# Fitting a minibinder to a ChrR-like cupin domain

The surface this binder covers is a largely hydrophobic stretch of β-strands, bordered by loops and a few charged side chains. It belongs to the target, a ChrR-like cupin domain-containing protein from Pseudomonadota. The binder has 87 residues in three helices and lays the first two across that surface.

Target sequence: MDALKAVEKFPDNPEANDKLLRLVMGKVDIPDVEFEEMEPGLRNNVLIHVLFNNKNEDPVGSDAALIKYLPGAFVPLHLHRGYKMVLVLQGEYIENGEVHSPGSLIIRAPGTTHSMRSNSGCVILAMRDIPVKQLT

Starting binder: SSESRQFAMQVLMEVISEVLSQLEEVKAALEDDDEDDEDLEERLEDLELALAFLMMRLSMLIAADEEDEWGESDEQEAAARLASSFS

Here is the predicted structure of the unmutated complex.
């Protein structure tokens, strides 16, 4: 059984993740940027525009990106080993069953899990302190 | 691109400003004898961790934007690292 099948045993739980910070910011206009597939050949419903990526210099380094989720996007429950910030810029971002609208900002602590979906699609600004790692 | 990085830098500066404002409010509440509780101390720690995270991300964006703006060469990485020192 892989990790995706294990997620089906643990439904979305908005109270399961530790939120370090929760803010509501004003509306922010997104610059006109070009998106590309985040995982070519694997997923075609998640697009990315990288702002910086320190993985070439430090494999456990940080990165930042604009992420576009197409309508109906779903990312199953998974583990993050570092800090993660999300700011919703457009659309609806549903994380662990909680709906986040444009202006919503969340920072989650290391070692938390979450799932994500967007029925109508969304665009977020995402920043991570340590890249997500799979089990070794 | 430089334009998308400048957008993200401006966003981070606004978030940092809000976090600093909330830090001042929590510190003031902790000085009030009526507000001596563990919830405020946990909030203070959370805000300080968030601030550290945000400031590091801002410095990374500034460094990346300076490299892009200067039309990178093999030598620019060393210069950017030296310019980012904090004292």
């Amino acid at each position: 059984m892989d990790a995706l099948k294990a997620v089906e045993k643990f439904p979305d739980n908005p109270e399961a993740n530790d939120k370090l910070l929760r803010l509501v910011m004003g509306k922010v206009d997104i610059p006109d940027v070009e998106f590309e597939e985040m995982e070519p050949g694997l997923r075609n419903n998640v697009l990315i525009h990288v702002l910086f990526n320190n993985k070439n210099e430090d494999p456990v380094g940080s990165d930042a990106a604009l992420i576009k989720y197409l309508p109906g996007a779903f990312v199953p429950l998974h583990l993050h080993r570092g800090y993660k910030m999300v700011l919703v810029l457009q659309g609806e971002y549903i994380e662990n069953g909680e709906v986040h609208s444009p202006g919503s900002l969340i920072i989650r602590a290391p070692g938390t899990t979450h799932s994500m979906r967007s029925n109508s699609g969304c665009v977020i600004l995402a920043m991570r302190d340590i890249p997500v790692k799979q089990l070794t | 691109s430089s334009e998308s990085r400048q957008f993200a830098m401006q966003v981070l500066m606004e978030v940092i400003s809000e976090v600093l404002s909330q830090l001042e409010e929590v510190k003031a509440a902790l000085e009030d004898d009526d507000e001596d509780d563990e919830d405020l101390e946990e909030r203070l720690e959370d805000l300080e961790l968030a601030l550290a995270f945000l400031m590091m991300r801002l410095s990374m964006l500034i460094a990346a934007d300076e490299e892009d703006e200067w039309g990178e060469s093999d030598e620019q990485e060393a210069a950017a690292r030296l310019a980012s020192s904090f004292s």

Every structure and effect here is computed, with designs judged at their interface, and nothing is measured. Each step makes several replacements in the incumbent, the best design so far, and is compared with it.

## E3Y+L61M

Consider E3Y+L61M. Does it raise, lower or preserve binding? It is predicted to preserve it, more or less.

Binder position 3, in the first helix, makes no lasting contact with either side chain. In the second helix, Met61 rests on the target's Phe52 as leucine did, so one flexible hydrophobic residue appears to stand in for another. The starting design remains the incumbent.

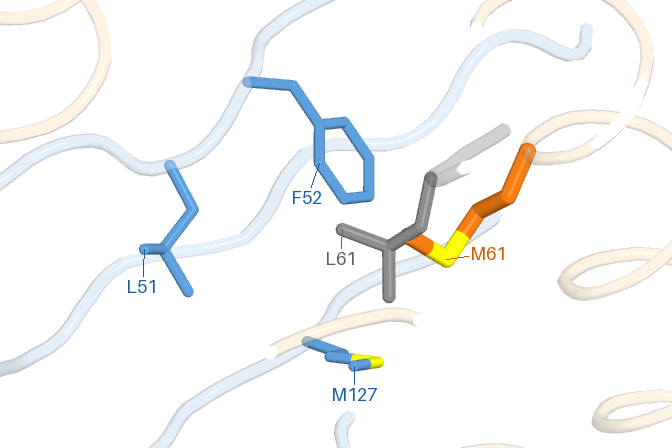
L61M near the target's Leu51, Phe52 and Met127, with the old side chain gray, the new one orange and target residues blue. Here and below, any dashes link polar atoms that lie close in one sampled model; some don't hold up in repeat predictions, and the text doesn't count them.

## S4W+R5Y+F7T+F53Y

Does S4W+R5Y+F7T+F53Y reduce binding? Yes, predicted binding falls steeply.

In the incumbent, binder Ser4 and Arg5 hydrogen-bond to the target's His49 and Leu51 backbone, respectively. Binder Phe7 lies against the target's Val28, Pro31 and Leu89, and binder Phe53 against its Tyr83, Met85 and Ile107. With all four changed, the model cannot place the binder reliably, and no single replacement can be blamed.

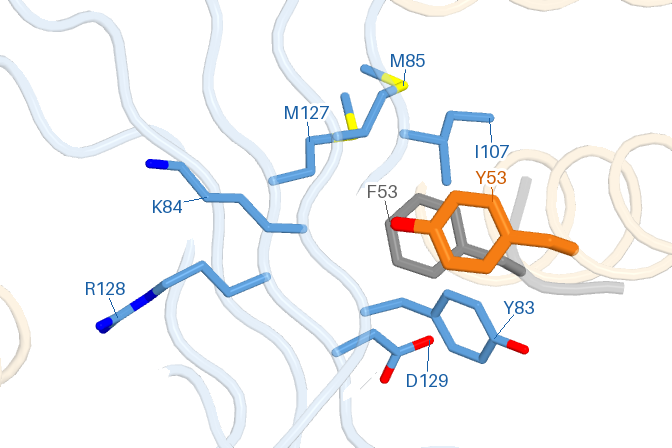
F53Y with the target's Tyr83, Met85 and Ile107.

## R5M+A8E+E18W+F53K

Characterise the effect of R5M+A8E+E18W+F53K. Strongly unfavourable: modelled binding suffers badly.

No dependable pose emerges. Binder Glu8 and Lys53 would bring charges to hydrophobic sites, near the target's Leu125 and Met85 respectively, which is plausibly costly. The binder's Arg5 and Glu18, which met the target's Leu51 and Leu23, change too.

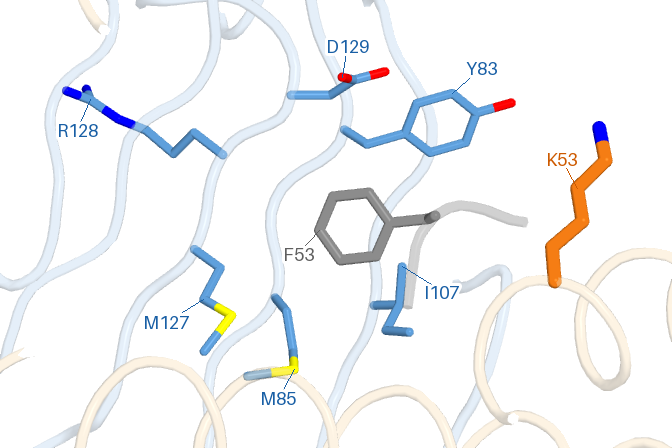
F53K laid onto the earlier pose, beside the target's Tyr83, Met85 and Ile107.

## E3P+V15A+L54F+L61G

Does E3P+V15A+L54F+L61G raise, lower or preserve binding? It lowers predicted binding sharply.

Binder Phe54 trades leucine's contact with the target's Ile107 for a broad patch including Tyr83, Met85 and Met127. But the binder shifts, its Phe53 leaves the target's Tyr83 and Ile107, and its Gly61 has no side chain to cover target Phe52. Proline and glycine may also weaken the helices.

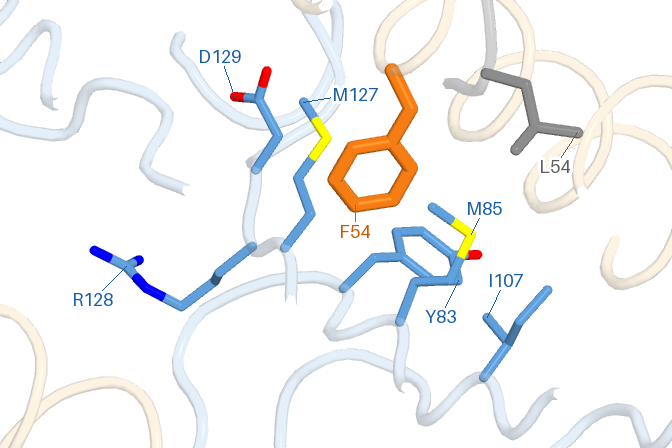
L54F among the target's Tyr83, Met85, Ile107 and Met127.

## F7K+L12M

Does F7K+L12M reduce binding? Yes, the prediction is weaker.

Binder Met12 keeps leucine's contact with the target's Met127. Binder Lys7, however, reaches the target's Pro31 but not Val28 or Leu89. Swapping a ring for a charged chain on this greasy patch is the likelier cause.

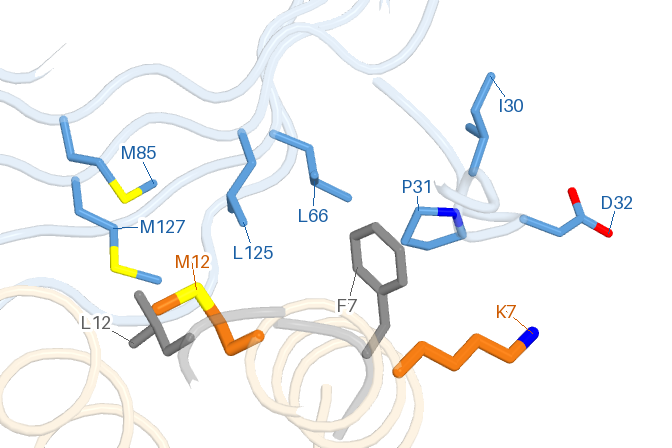
F7K+L12M near the target's Pro31, Leu125 and Met127.

## R5N+E14K+V15F+R57E

How would you characterise R5N+E14K+V15F+R57E? Very unfavourable: computed binding drops heavily.

Binder Arg57 forms a salt bridge with the target's Asp129, which glutamate would repel. The variant adopts a different pose, with its Glu57 against the target's Leu87 and Leu105 and its Phe15 over by Met85 and Met127. Binder Asn5 loses hold of target Leu51. Charge reversal and added bulk could both contribute.

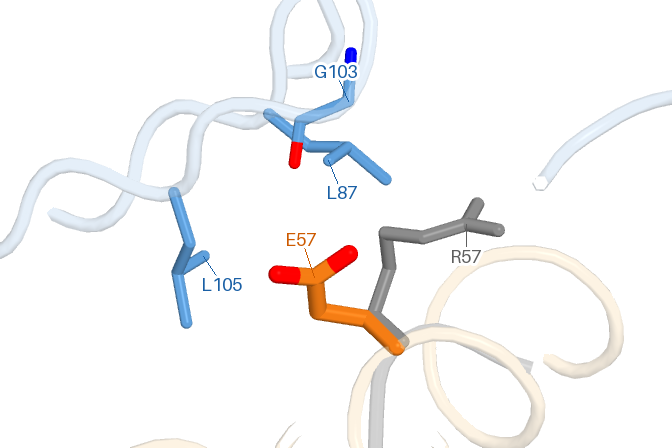
R57E with the old binder laid onto the new pose, near the target's Leu87 and Leu105.

## L47F+L54Y

Consider L47F+L54Y. Is binding raised, lowered or preserved? Lowered, in the model.

Both second-helix rings gain contacts: binder Phe47 with the target's Leu21 and Leu23, and binder Tyr54 with its Met85 and Met127. Yet the binder moves, losing the Arg5 hydrogen bond and pulling its Phe53 off target Ile107. Larger side chains may be gaining locally at their neighbours' expense.

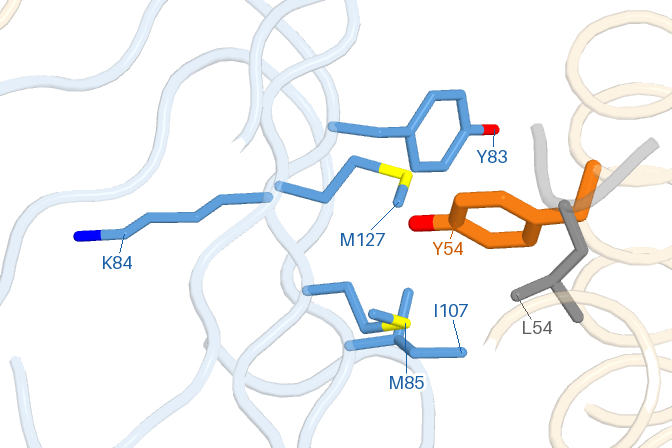
L54Y beside the target's Met85, Ile107 and Met127.

## V11W+L54Y

Does V11W+L54Y reduce binding? Yes, by a wide predicted margin.

Binder Val11 sits against the target's Leu125, where tryptophan may not fit, and the variant finds no trustworthy pose. Tyr54 still allowed one in the previous step, so suspicion falls on Trp11 or the pairing.

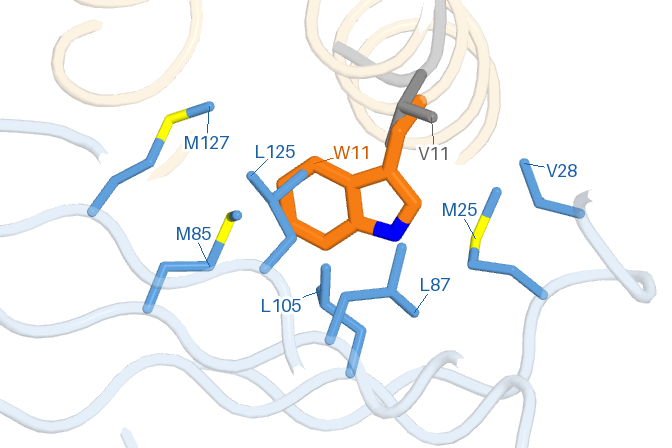
V11W laid onto the earlier pose, near the target's Met25, Leu87 and Leu125.

## L47F+L54P

Characterise the effect of L47F+L54P. Unfavourable: binding is expected to suffer.

Binder Phe47 meets the target's Leu21, while binder Pro54 contacts Met85 in place of Ile107. Proline cannot donate a backbone hydrogen bond and may distort the helix, though Phe47 is never tested alone.

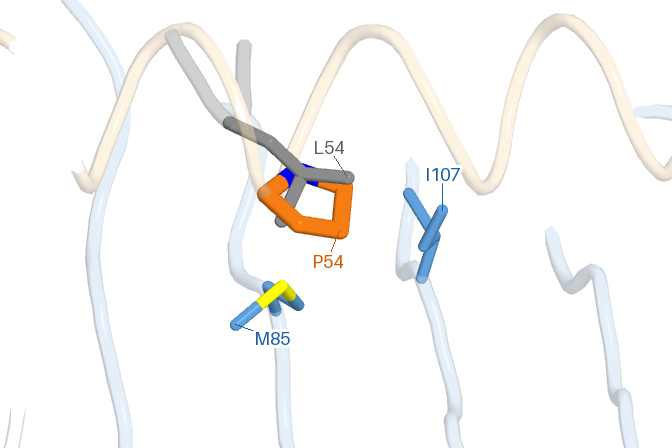
L54P with the target's Met85 and Ile107.

## S4D+Q22M+A78D+S84A

Does S4D+Q22M+A78D+S84A raise, lower or preserve binding? It raises predicted binding, and all four replacements enter the new incumbent.

Binder Asp4 retains the hydrogen bond to the target's His49 and also leans on Leu51. A carboxylate is a good partner for histidine and suits the start of a helix. Binder Met22 only grazes the target, and positions 78 and 84 in the third helix stay clear. The gain belongs to the set, and comes despite losing the binder's Arg5 hydrogen bond.

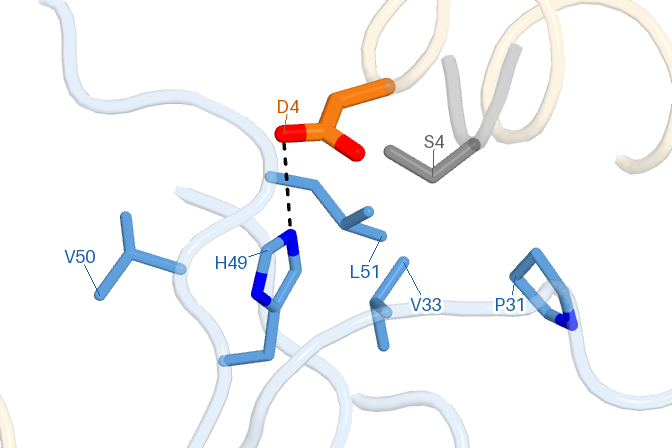
S4D beside the target's His49 and Leu51.

## F7K+E14M+E25N+R43V

Does F7K+E14M+E25N+R43V reduce binding? Yes, severely, according to the prediction.

Binder Phe7, now against the target's Val28, Pro31 and Leu51, again gives way to lysine, and the pose becomes uncertain. The other three positions only skim the target, but their lost charges may deepen the decline.

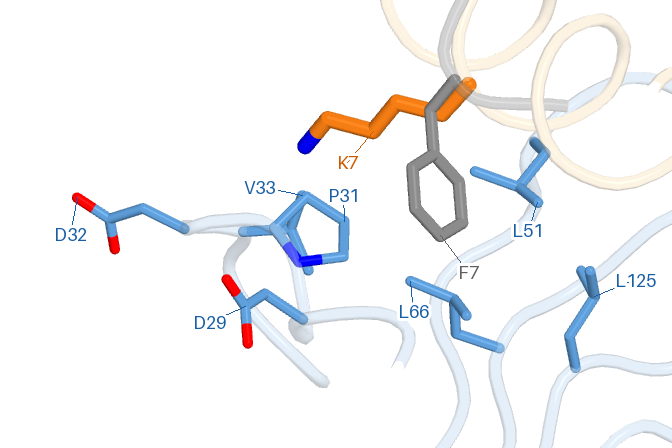
F7K laid onto the earlier pose, near the target's Pro31, Leu51 and Leu66.

## F53I+L61W+A83M+S87H

What is the effect of F53I+L61W+A83M+S87H? Unfavourable: modelled binding weakens.

Binder Trp61 adds a hydrogen bond to the target's Ser62, and the binder's terminal His87 reaches a fresh patch around target His78. Binder Ile53, though, keeps the target's Tyr83 while giving up Met85 and Ile107. The additions apparently cannot repay that loss and others in the shifted pose.

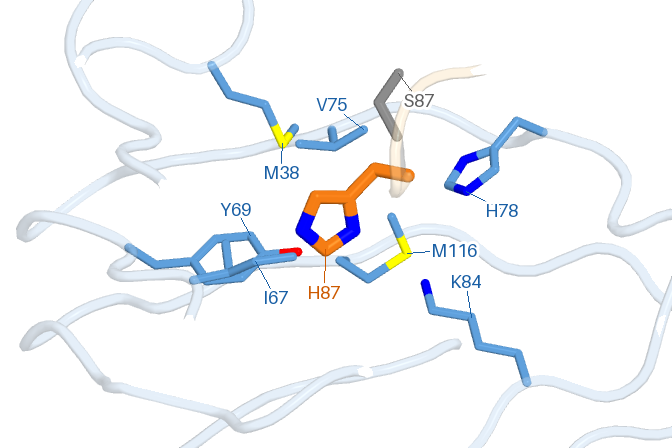
S87H among the target's Met38, Tyr69, Val75, His78 and Met116.

## D4S+S17D+M60G+A84S

Consider D4S+S17D+M60G+A84S. Does binding rise, fall or hold? It is predicted to fall.

Binder Ser4 still hydrogen-bonds to the target's His49 but lacks aspartate's close fit against His49 and Leu51. Binder Gly60 gives up methionine's contact with target Ser62 and may loosen the helix. This fits a preference for Asp4 without isolating it.

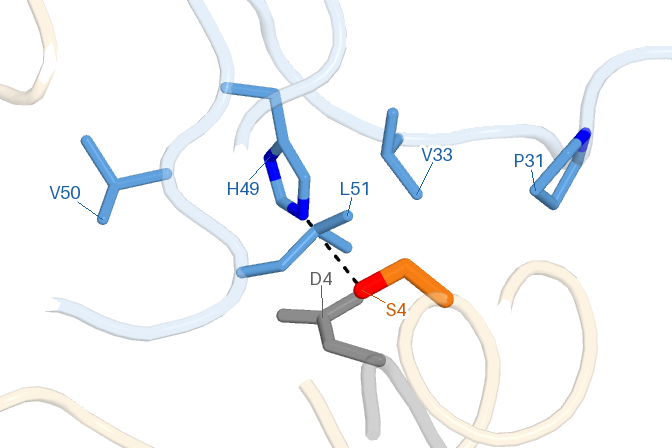
D4S beside the target's His49 and Leu51.

## E25S+R81E

Does E25S+R81E reduce binding? No, computed binding roughly holds, and the incumbent stays.

Binder Glu81 forms a new salt bridge with the target's Lys55, while binder Ser25 loses only a glancing contact. An exposed ion pair competes with water, which may be why it brings no clear gain.

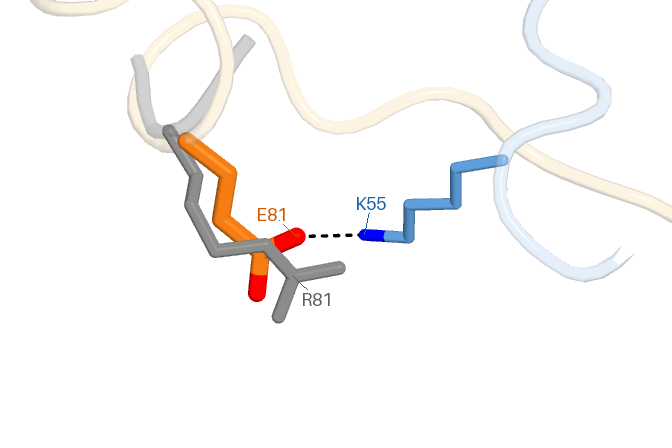
R81E with the target's Lys55.

## R57Y+F86I

Characterise the effect of R57Y+F86I. Favourable: predicted binding improves, and the pair joins the incumbent.

Binder Tyr57 surrenders the salt bridge to the target's Asp129. In exchange it nestles against the target's Phe52, Met85, Met127 and Arg128, and hydrogen-bonds to the backbone of Arg128 and Asp129. A ring tipped with a hydroxyl suits a hydrophobic site with a polar rim. The binder's Arg5 hydrogen bond also returns. Binder Ile86 makes no lasting contact, so tyrosine is the probable, though unisolated, cause.

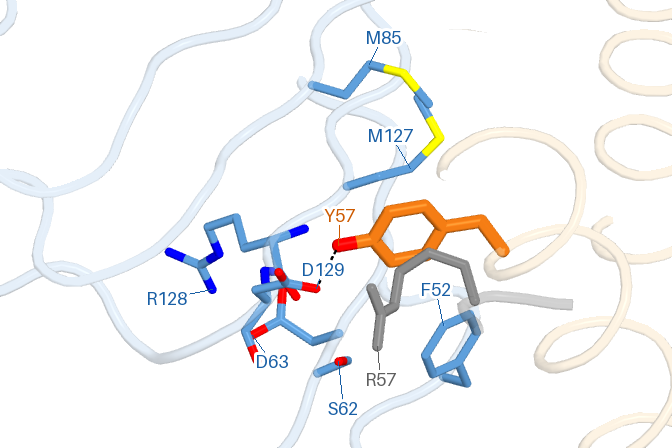
R57Y among the target's Phe52, Met85, Met127, Arg128 and Asp129.

## L49D+S87L

Does L49D+S87L raise, lower or preserve binding? The model has it lower.

Binder Asp49 gains a salt bridge with the target's Lys19, which leucine merely brushed, and binder Leu87 stays clear of the target. The contacts do not explain the decline.

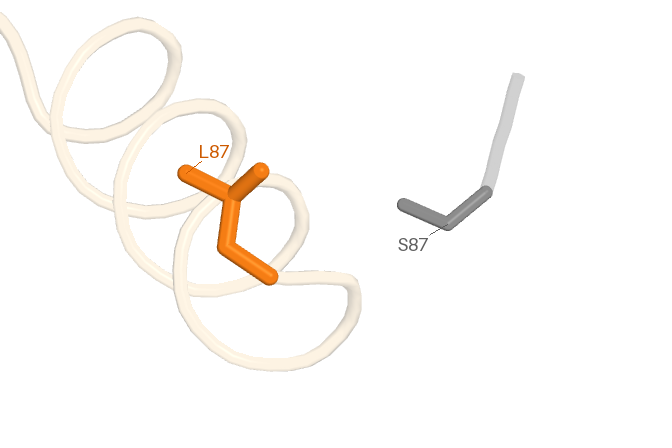
S87L with the old binder laid onto the new pose and no target residue close enough to draw.

## E42Q+L61V

Does E42Q+L61V reduce binding? Yes, the predicted loss is large.

Binder Val61 still meets the target's Phe52 but no longer Leu51, and binder Tyr57 slips off target Arg128. Valine is shorter than leucine and less suited to a helix. Binder Gln42 drops a negative charge near target Lys19. These modest changes hardly account for the size of the effect.

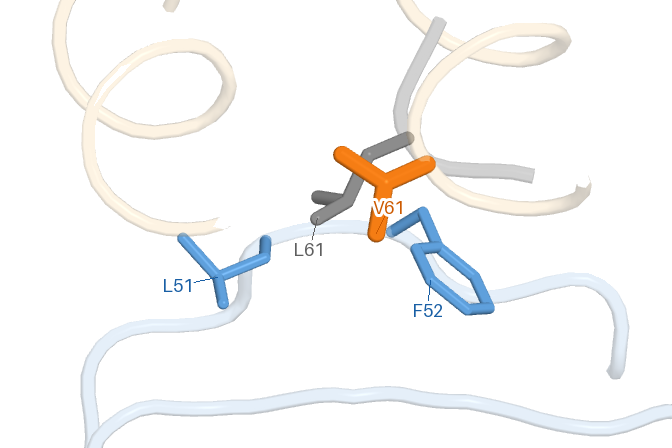
L61V beside the target's Leu51 and Phe52.

## R5Y+L49D+Y57I+L82A

How would you characterise R5Y+L49D+Y57I+L82A? Markedly unfavourable: expected binding falls a long way.

Binder Tyr5 keeps the hydrogen bond to the target's Leu51 backbone. Binder Ile57 keeps the target's Phe52 and Met127, but loses Met85 and the backbone bonds to Arg128 and Asp129. Hydrophobicity alone seems insufficient here, although Asp49, seen in an earlier decline, may share the blame.

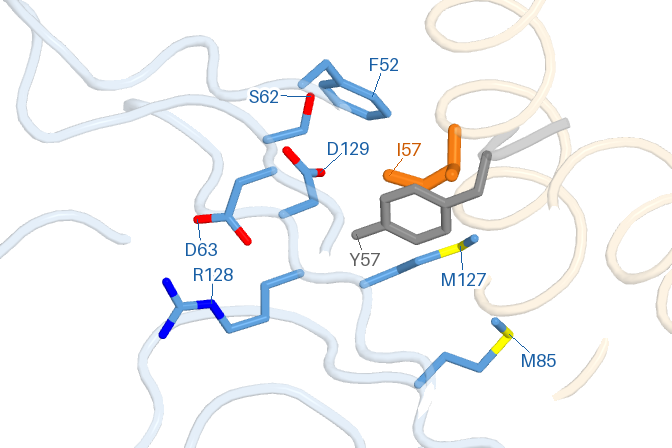
Y57I among the target's Phe52, Met127, Arg128 and Asp129.

## M56R+Y57D

Consider M56R+Y57D. Does it raise, lower or preserve binding? It lowers computed binding greatly.

Binder Arg56 forms a salt bridge with the target's Asp129. Binder Asp57 hydrogen-bonds to target Ser62, but forfeits most of tyrosine's contacts and puts its own negative charge close to Asp129. The new polar pairs seem a poor exchange for the ring.

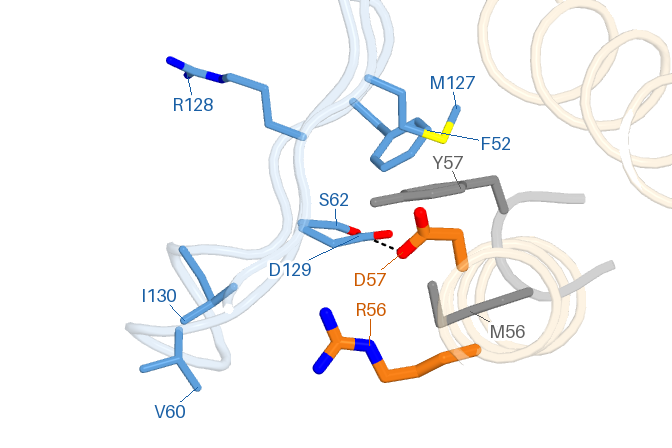
M56R+Y57D near the target's Ser62, Met127 and Asp129.

## What this target wants from a binder

The best design carries S4D+Q22M+A78D+S84A and R57Y+F86I. It is predicted to bind better than the start, with a confidently modelled interface.

Final binder: SSEDRQFAMQVLMEVISEVLSMLEEVKAALEDDDEDDEDLEERLEDLELALAFLMMYLSMLIAADEEDEWGESDEQEDAARLAASIS

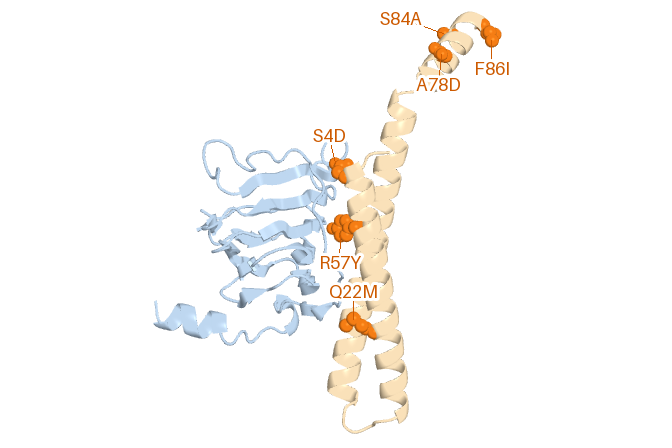
The final complex, with the target pale blue, the binder pale orange and side chains that differ from the start as orange spheres.

On the binder's first helix, the predictions favour aspartate at 4 to meet the target's His49, and phenylalanine at 7 for the target's hydrophobic patch of Val28, Ile30, Pro31, Leu66 and Leu89. They also favour keeping moderately sized aliphatic residues at binder positions 11, 12 and 15.

On the second helix, they favour phenylalanine at 53 over the target's Tyr83, Met85 and Ile107, with leucine beside it at 54. Binder position 57 does best with tyrosine, which both covers hydrophobic surface and bonds to the target's backbone at Arg128 and Asp129. Position 61 suits leucine against the target's Phe52, with methionine apparently tolerated.

The predictions disfavour charges at binder positions 7 and 53, acids at 57, bulky rings at 11 and 54, short side chains at 61, and proline or glycine within the contacting helices. These preferences are inferred from combined replacements. Across them, added salt bridges bring no predicted gain, and the better designs keep the hydrophobic centre of the interface covered.